# Mutating a minibinder against Cirhin

The target is Cirhin: MAEFKVHRVRFFDYMPTAIRAMAFNHRTERLAVARADGALEIFNFADNYFQEKVIPGQDGRAAEALCWLGQRLFSAGLNGEITEYDLENLRPRYTVEAYGGPIWSISSNSQGTLLAVGCEDGTVKIFEILEERIQFQRNLDRQKGKIQIDHGVFLLFNW

The starting binder is: GGIMELMTKEEQRPYREALDLAADLLQEEKEEYGEDSEEYQELKELIMALFANKVSQIIARNQ

This is the structural model for those sequences.
Amino acid sequence: MAEFKVHRVRFFDYMPTAIRAMAFNHRTERLAVARADGALEIFNFADNYFQEKVIPGQDGRAAEALCWLGQRLFSAGLNGEITEYDLENLRPRYTVEAYGGPIWSISSNSQGTLLAVGCEDGTVKIFEILEERIQFQRNLDRQKGKIQIDHGVFLLFNW
Amino acid sequence: GGIMELMTKEEQRPYREALDLAADLLQEEKEEYGEDSEEYQELKELIMALFANKVSQIIARNQ
């Protein structure tokens, strides 16, 4: 078994760009890595620790955060967009705007039904995770949370 | 030092503001639905995961 092939790569004239984000999928034992040049790499840690997939960067923009949901992979970045990837065809499946400015983080709940993004405008956006898309559900904003208990007032602030 | 020392100044302000937001939102949800409610526990899980993911990102890029 060739256990140390990674050491040989480190001695070549090959310099991958810096890592911007990572996410490890504990069920599939896959590590997703977003690089500074915009590339998205999937490493297989279940068998022989190798690079299994590469999705080339789009428009040179890098993801700032990554999140697994079962077999599904989502990214979010400073352009304020959330992207789900088609890992069979190695390309973005769709992109959704969060409308909160740059996104600094992304997460899902353990049930795999909700996706949250933290936005630089000081809000958290919650999306419902559906089979082939995500759908905006809720905007969480400071100060307004203590007052948004009244449904009529809620409609005024959350549209 | 802590995780803040691994961040740029441009990152520290949004991160600190997000922490303040998280505290307010969780307290309000707890007061509205109760600490044992599914609503509060689900929001807490999502928000804690947001910060865990951000911390992981910061650590990874300083390797």
């Amino acid at each position: 078994m060739a256990e140390f092939k990674v050491h040989r790569v480190r001695f070549f004239d090959y310099m991958p760009t810096a890592i911007r984000a990572m996410a490890f999928n504990h069920r599939t034992e896959r590590l997703a890595v977003a690089r500074a040049d915009g590339a998205l790499e999937i490493f297989n840690f279940a068998d022989n620790y190798f690079q299994e997939k590469v999705i080339p960067g789009q428009d040179g923009r890098a993801a700032e955060a990554l999140c697994w949901l079962g077999q599904r992979l989502f990214s979010a970045g400073l352009n304020g967009e959330i992207t789900e990837y088609d890992l069979e065809n190695l390309r973005p499946r769709y992109t959704v705007e969060a409308y909160g400015g740059p996104i600094w983080s992304i997460s899902s709940n353990s049930q795999g039904t909700l996706l949250a993004v933290g936005c630089e405008d000081g809000t958290v956006k919650i999306f419902e995770i559906l089979e082939e898309r995500i759908q905006f559900q809720r905007n969480l904003d400071r100060q307004k949370g203590k007052i948004q208990i009244d449904h009529g007032v809620f409609l005024l602030f959350n549209w | 030092g802590g995780i803040m020392e691994l961040m740029t100044k441009e990152e520290q302000r949004p991160y600190r503001e997000a922490l303040d937001l998280a505290a307010d939102l969780l307290q309000e949800e707890k007061e509205e639905y109760g600490e044992d409610s599914e609503e509060y526990q689900e929001l807490k899980e999502l928000i804690m995961a947001l910060f865990a993911n951000k911390v992981s990102q910061i650590i990874a890029r300083n390797q």

All structures and outcomes here come from model predictions, not from experiments.

## Step 1: K54F

K54F is predicted to be tolerated, with essentially no change. The binder's K54, on its second helix, rests against target W104. Phenylalanine keeps that contact and reaches target L156 in a shifted pose, so the positive charge seems dispensable. The starting design remains the reference, against which mutations are made and judged.

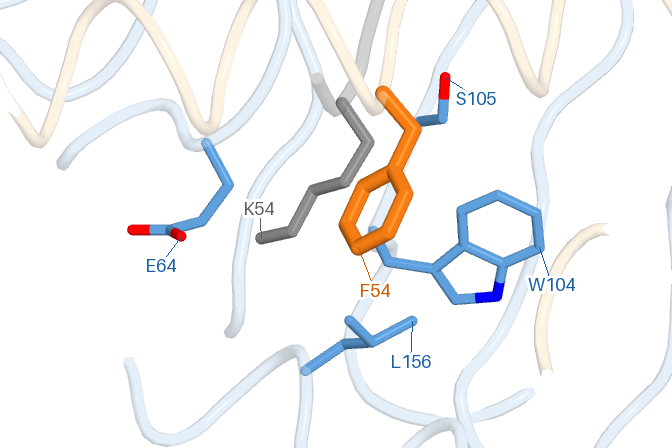
K54F near target W104 and L156, with the old side chain gray, the new one orange and target residues blue. The close-ups each come from a single predicted structure, whose polar contacts are dashed; some don't hold up in repeat predictions, and the text doesn't count them.

## Step 2: L50H

With L50H, predicted affinity is far lower. The binder's L50 lies against target strand residues W104 to S107, A116, V117 and V124, and its backbone hydrogen-bonds to target S105. The variant has no reliable pose to inspect, but a flat, polar ring is probably a poor substitute for leucine in this largely nonpolar site.

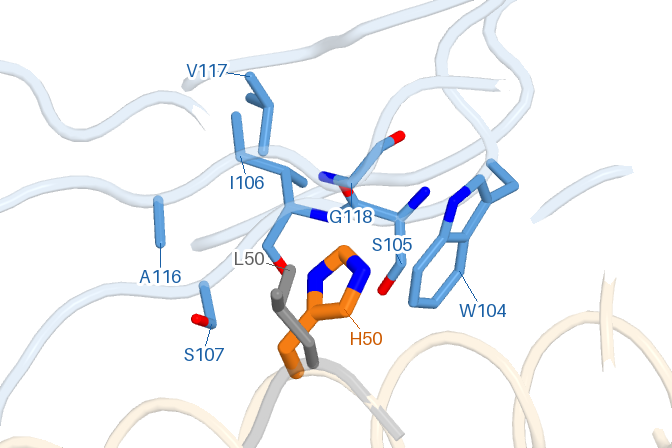
L50H overlaid on the earlier pose, near target W104 to S107 and A116 to G118.

## Step 3: L50Y and K54F

Together, L50Y and K54F are predicted to be severely damaging. The model cannot place this binder with confidence. Since K54F is tolerated alone, suspicion falls on the tyrosine, which may be too bulky for the space leucine fills.

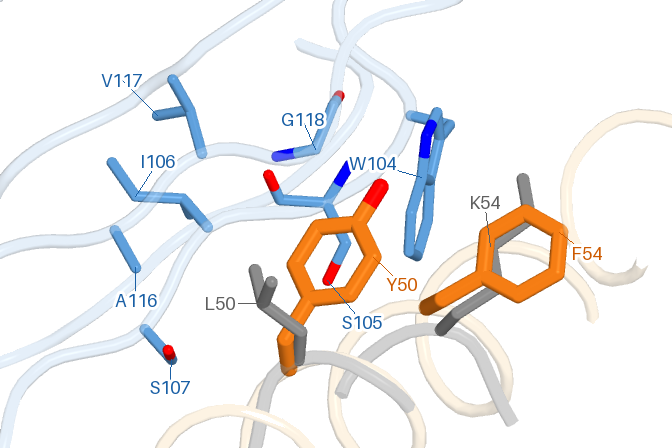
L50Y and K54F overlaid on the earlier pose, near target W104, S107 and A116.

## Step 4: E29Y and F51Y

The modelled interaction gets weaker with E29Y and F51Y. Binder E29, on the first helix, forms a salt bridge with target R138, which the uncharged tyrosine only grazes. Binder Y51 still meets target W104, as phenylalanine did. The lost charge pair is a plausible cause, although the added hydroxyl at 51 could also contribute.

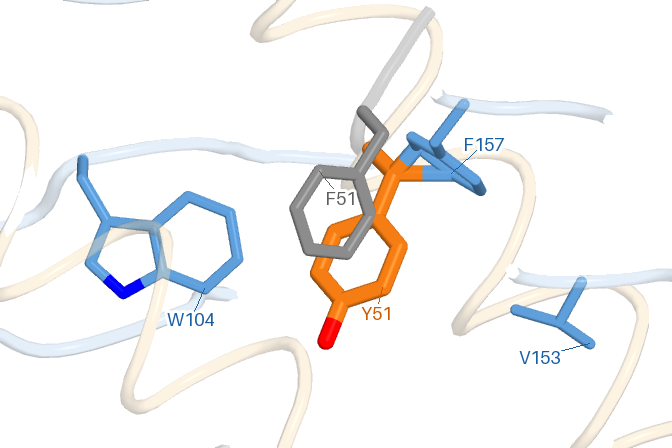
F51Y beside target W104, V153 and F157.

## Step 5: E42Y and E45Q

Predicted affinity drops sharply with E42Y and E45Q. Both glutamates, on the binder's second helix, engage a target loop: E42 hydrogen-bonds to N109, and E45 to the side chain and backbone of S110. Removing both carboxylates may undo this polar anchor, but no dependable pose emerges, and the two effects cannot be separated.

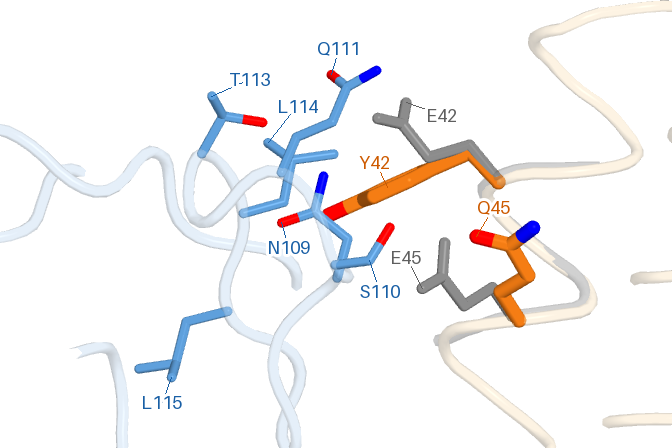
E42Y and E45Q overlaid on the earlier pose, near target N109, S110 and L114.

## Step 6: A18E and L50S

The design carrying A18E and L50S is far inferior by the score, and its placement is uncertain. Binder A18 sits against target W104, where glutamate would bring bulk and charge to an aromatic surface. Serine at 50 gives up most of leucine's nonpolar bulk. Either could explain the loss.

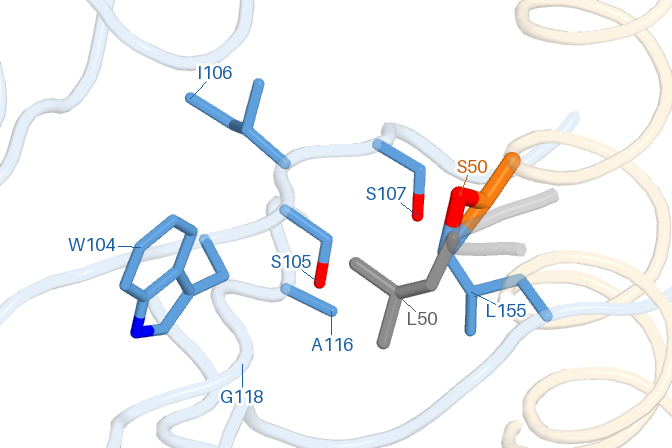
L50S among target W104, I106, S107 and A116.

## Step 7: L50Y and N53Y

L50Y with N53Y makes the modelled interaction much weaker. Binder N53 hydrogen-bonds to the backbone of target L66 and I106, a job suited to a compact amide. Tyrosine may not manage it, but there is no trustworthy pose, and L50Y is already suspect, so this says little about position 53 alone.

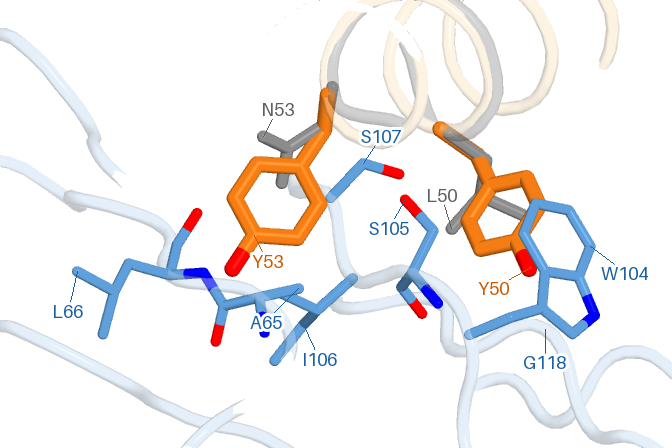
L50Y and N53Y overlaid on the earlier pose, near target L66, W104 and I106.

## Step 8: L21F and E32V

L21F plus E32V is predicted to be highly damaging, and leaves the binding mode unresolved. Binder L21 nestles against target G122, T123, D141 and R142, while binder E32 has no consistent partner. Crowding by the phenyl ring is a reasonable guess, though an indirect effect of valine, which suits helices poorly, remains possible.

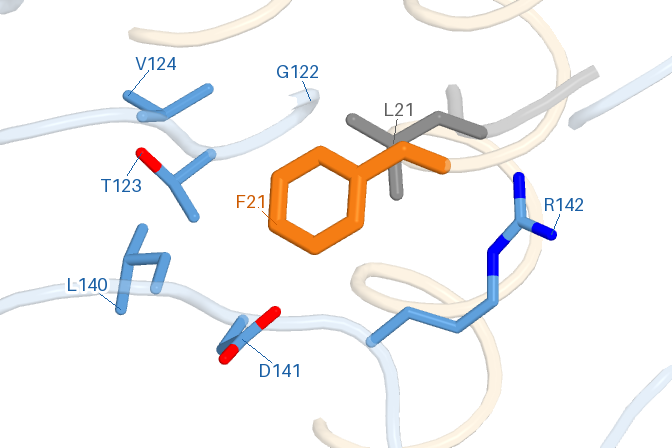
L21F near target G122, T123, D141 and R142.

## Step 9: A60G

Predicted affinity is lower with A60G. Near the end of the binder's second helix, the methyl group of A60 touches target M22. Glycine loses that contact and the pose moves. Its extra flexibility may also loosen the helix.

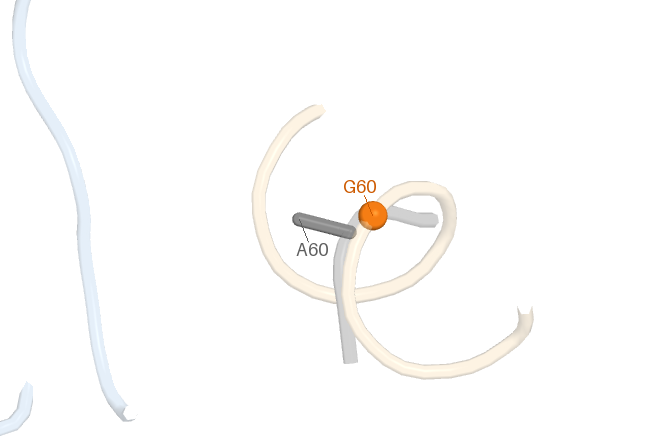
A60G with the old binder overlaid on the new pose and no target residue close enough to draw.

## Step 10: E45L

On its own, E45L greatly weakens the modelled interaction. Leucine cannot reproduce the glutamate's hydrogen bonds to target S110, and the model no longer settles on a pose. This suggests that the binder needs a polar group here, at least in this background.

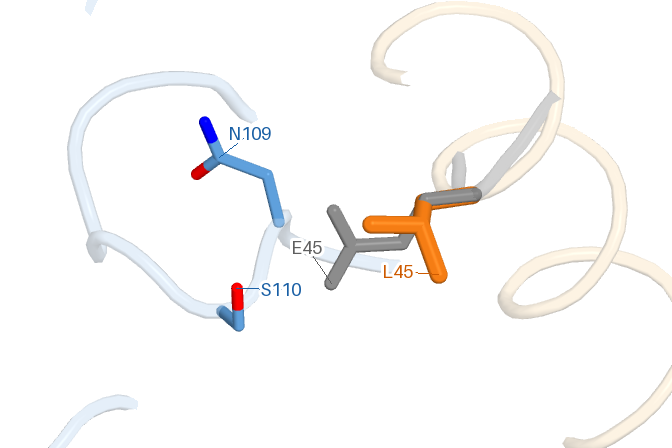
E45L overlaid on the earlier pose, beside target N109 and S110.

## Step 11: E32F and E42N

Combining E32F and E42N gives much lower predicted affinity. Binder position 32 still has no lasting contact. The shorter N42 loses the hydrogen bond to target N109 and only brushes the loop. The pose shifts, and binder N53 loses its bond to target L66. Reduced reach at 42 may be responsible, but neither mutation is tested alone.

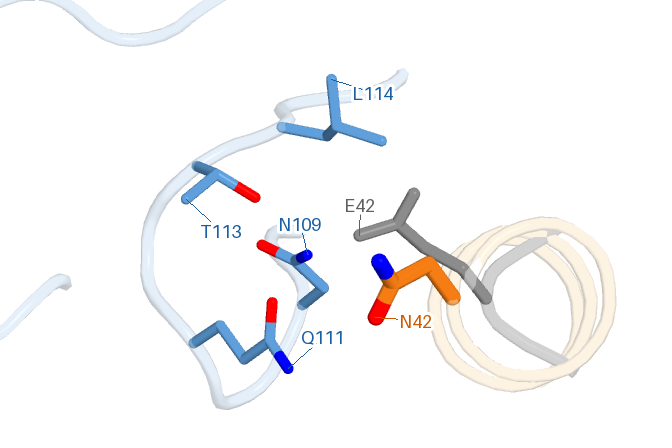
E42N near target N109, Q111 and L114.

## Step 12: E29S and F51H

By the score, the variant with E29S and F51H is greatly inferior. Serine cannot form the salt bridge to target R138, and histidine offers target W104 a smaller, more polar ring. Either change could matter, and the pose is too uncertain to tell. None of the mutations so far is kept.

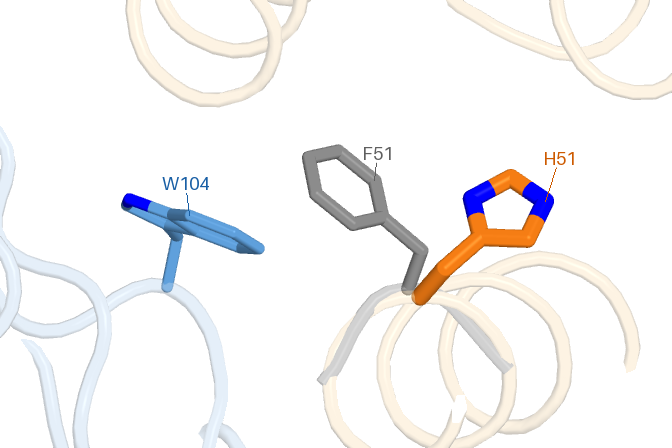
F51H overlaid on the earlier pose, beside target W104.

## Step 13: L19K

L19K is predicted to be advantageous and becomes the new reference. Neither residue at this first-helix position holds a stable contact with the target, so direct contacts do not explain the gain. The binder repositions: its L26 and I47 now meet target L140, while its E45 lets go of target N109 and S110. Those loop bonds are therefore not needed in every pose.

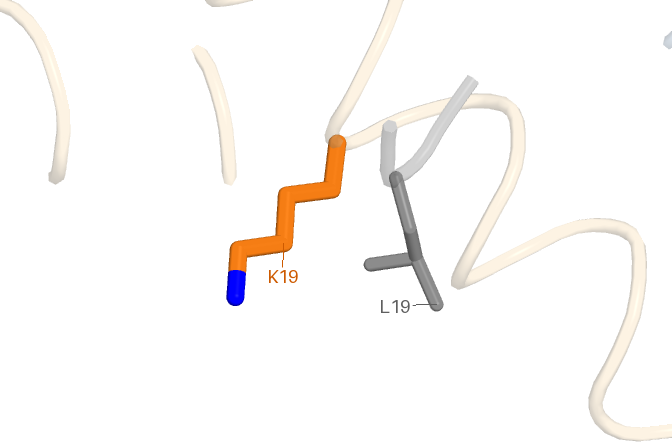
L19K with the old binder overlaid on the new pose and no target residue near enough to show.

## Step 14: E17K

Adding E17K makes predicted affinity much lower. Binder E17 has no regular partner, and lysine only skims target E120, despite their opposite charges. The pose changes, and binder L26 and I47 lose their hold on target L140. That rearrangement may outweigh any attraction. The L19K design stays as the reference.

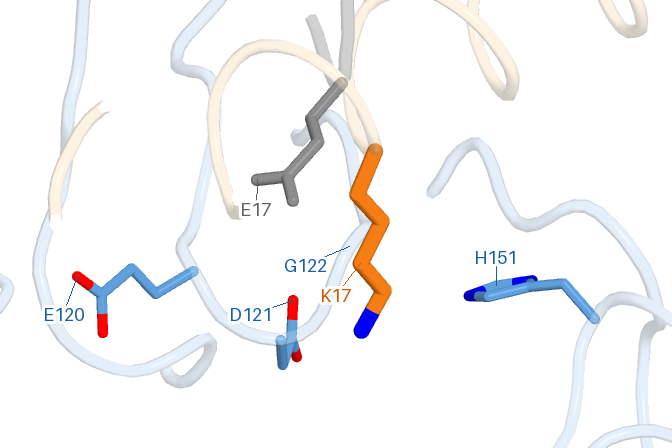
E17K near target E120, D121 and G122, with the old binder overlaid on the new pose.

## Step 15: L25Q

The modelled interaction gets stronger with L25Q, which joins L19K in the reference. Binder L25 lies against target V124, L140, D141 and R142. Glutamine keeps the L140 contact and adds a hydrogen bond to the backbone of D141 as the pose adjusts. It probably suits this border between a nonpolar strand residue and a polar loop, having both a hydrocarbon stem and an amide tip.

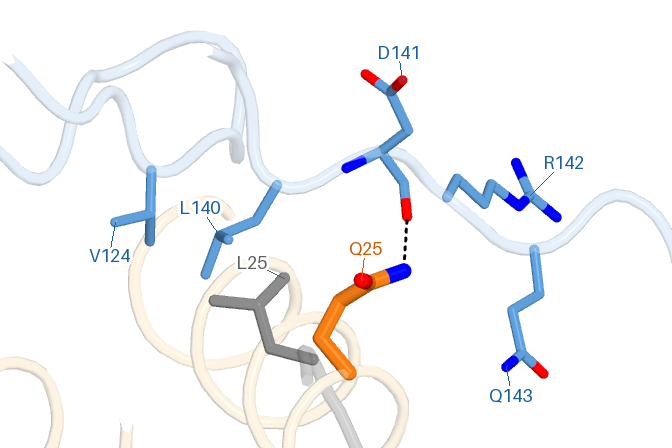
L25Q near target V124, L140, D141 and R142.

## Step 16: L21V

L21V leaves predicted affinity about the same. Valine touches target L140, D141 and R142 just as leucine does in the reference, although binder I47 loses contact with L140. A smaller branched side chain appears sufficient, but the reference does not change.

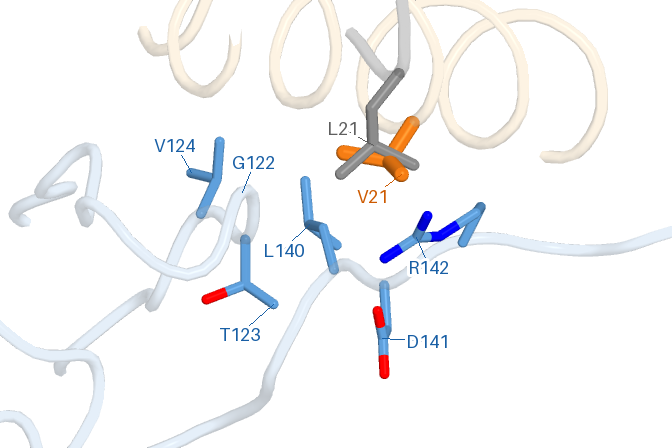
L21V beside target L140, D141 and R142.

## Step 17: E17K and L21V

With E17K and L21V together, predicted affinity is higher, and both are kept. Binder E17 only grazes target D121 and G122, whereas K17 hydrogen-bonds to the D121 backbone and rests on G122. V21 retains its contacts. Elsewhere, binder Q25 gains a hydrogen bond to target R138, and binder M48 reaches target F157.

Since L21V alone is neutral, lysine seems to supply the gain here, even though it is predicted to be very damaging in step 14. Q25, V21 or both may let it settle against the loop.

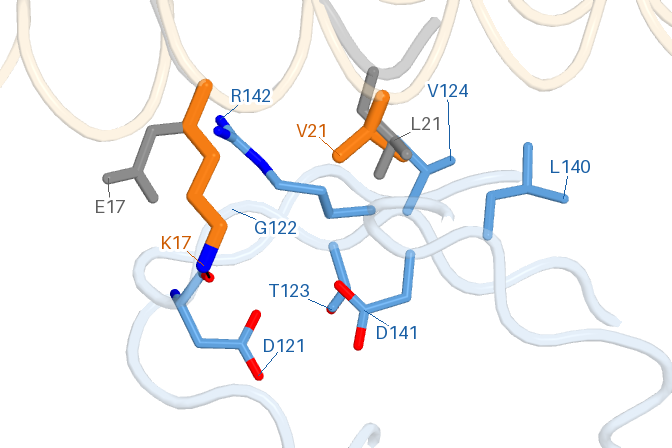
L21V and E17K near target D121, G122, L140 and R142.

## The best design

The best design carries E17K, L19K, L21V and L25Q. Its predicted affinity is far higher than that of the start, and its interface is modelled with confidence.

Its sequence is: GGIMELMTKEEQRPYRKAKDVAADQLQEEKEEYGEDSEEYQELKELIMALFANKVSQIIARNQ

In this model, binder K19 hydrogen-bonds to the backbone of target F157 and lies against F157 and W159, and binder E45 is again bonded to target S110.

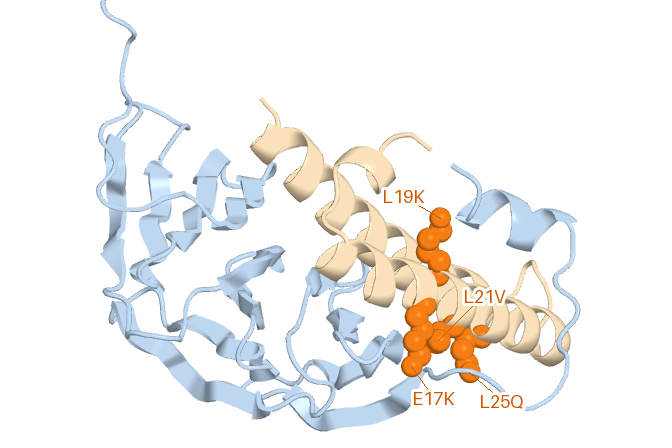
The whole final complex, with the target pale blue, the binder pale orange and side chains that differ from the start as orange spheres.

## What Cirhin wants from a binder

On the binder's second helix, the predictions favor a nonpolar core of L46 and L50 against the target strands around S107, with F51 on target W104. Polar residues flank it: E42 and E45 at the target's N109 and S110 loop, and N53 against target backbone. Position 54 accepts lysine or phenylalanine, and alanine is preferred to glycine at 60.

On the first helix, they favor lysine at 19, a modest aliphatic residue at 21, glutamine at 25 for the target's D141 backbone, and glutamate at 29 opposite target R138. Lysine at 17 is favored only in the design that also has V21 and Q25.

The clearest predicted liabilities are histidine at 50 and leucine at 45. Tyrosine or serine at 50, phenylalanine at 21, and replacements of A18, E29, E42, F51 or N53 also look risky, though that evidence comes only from paired mutations.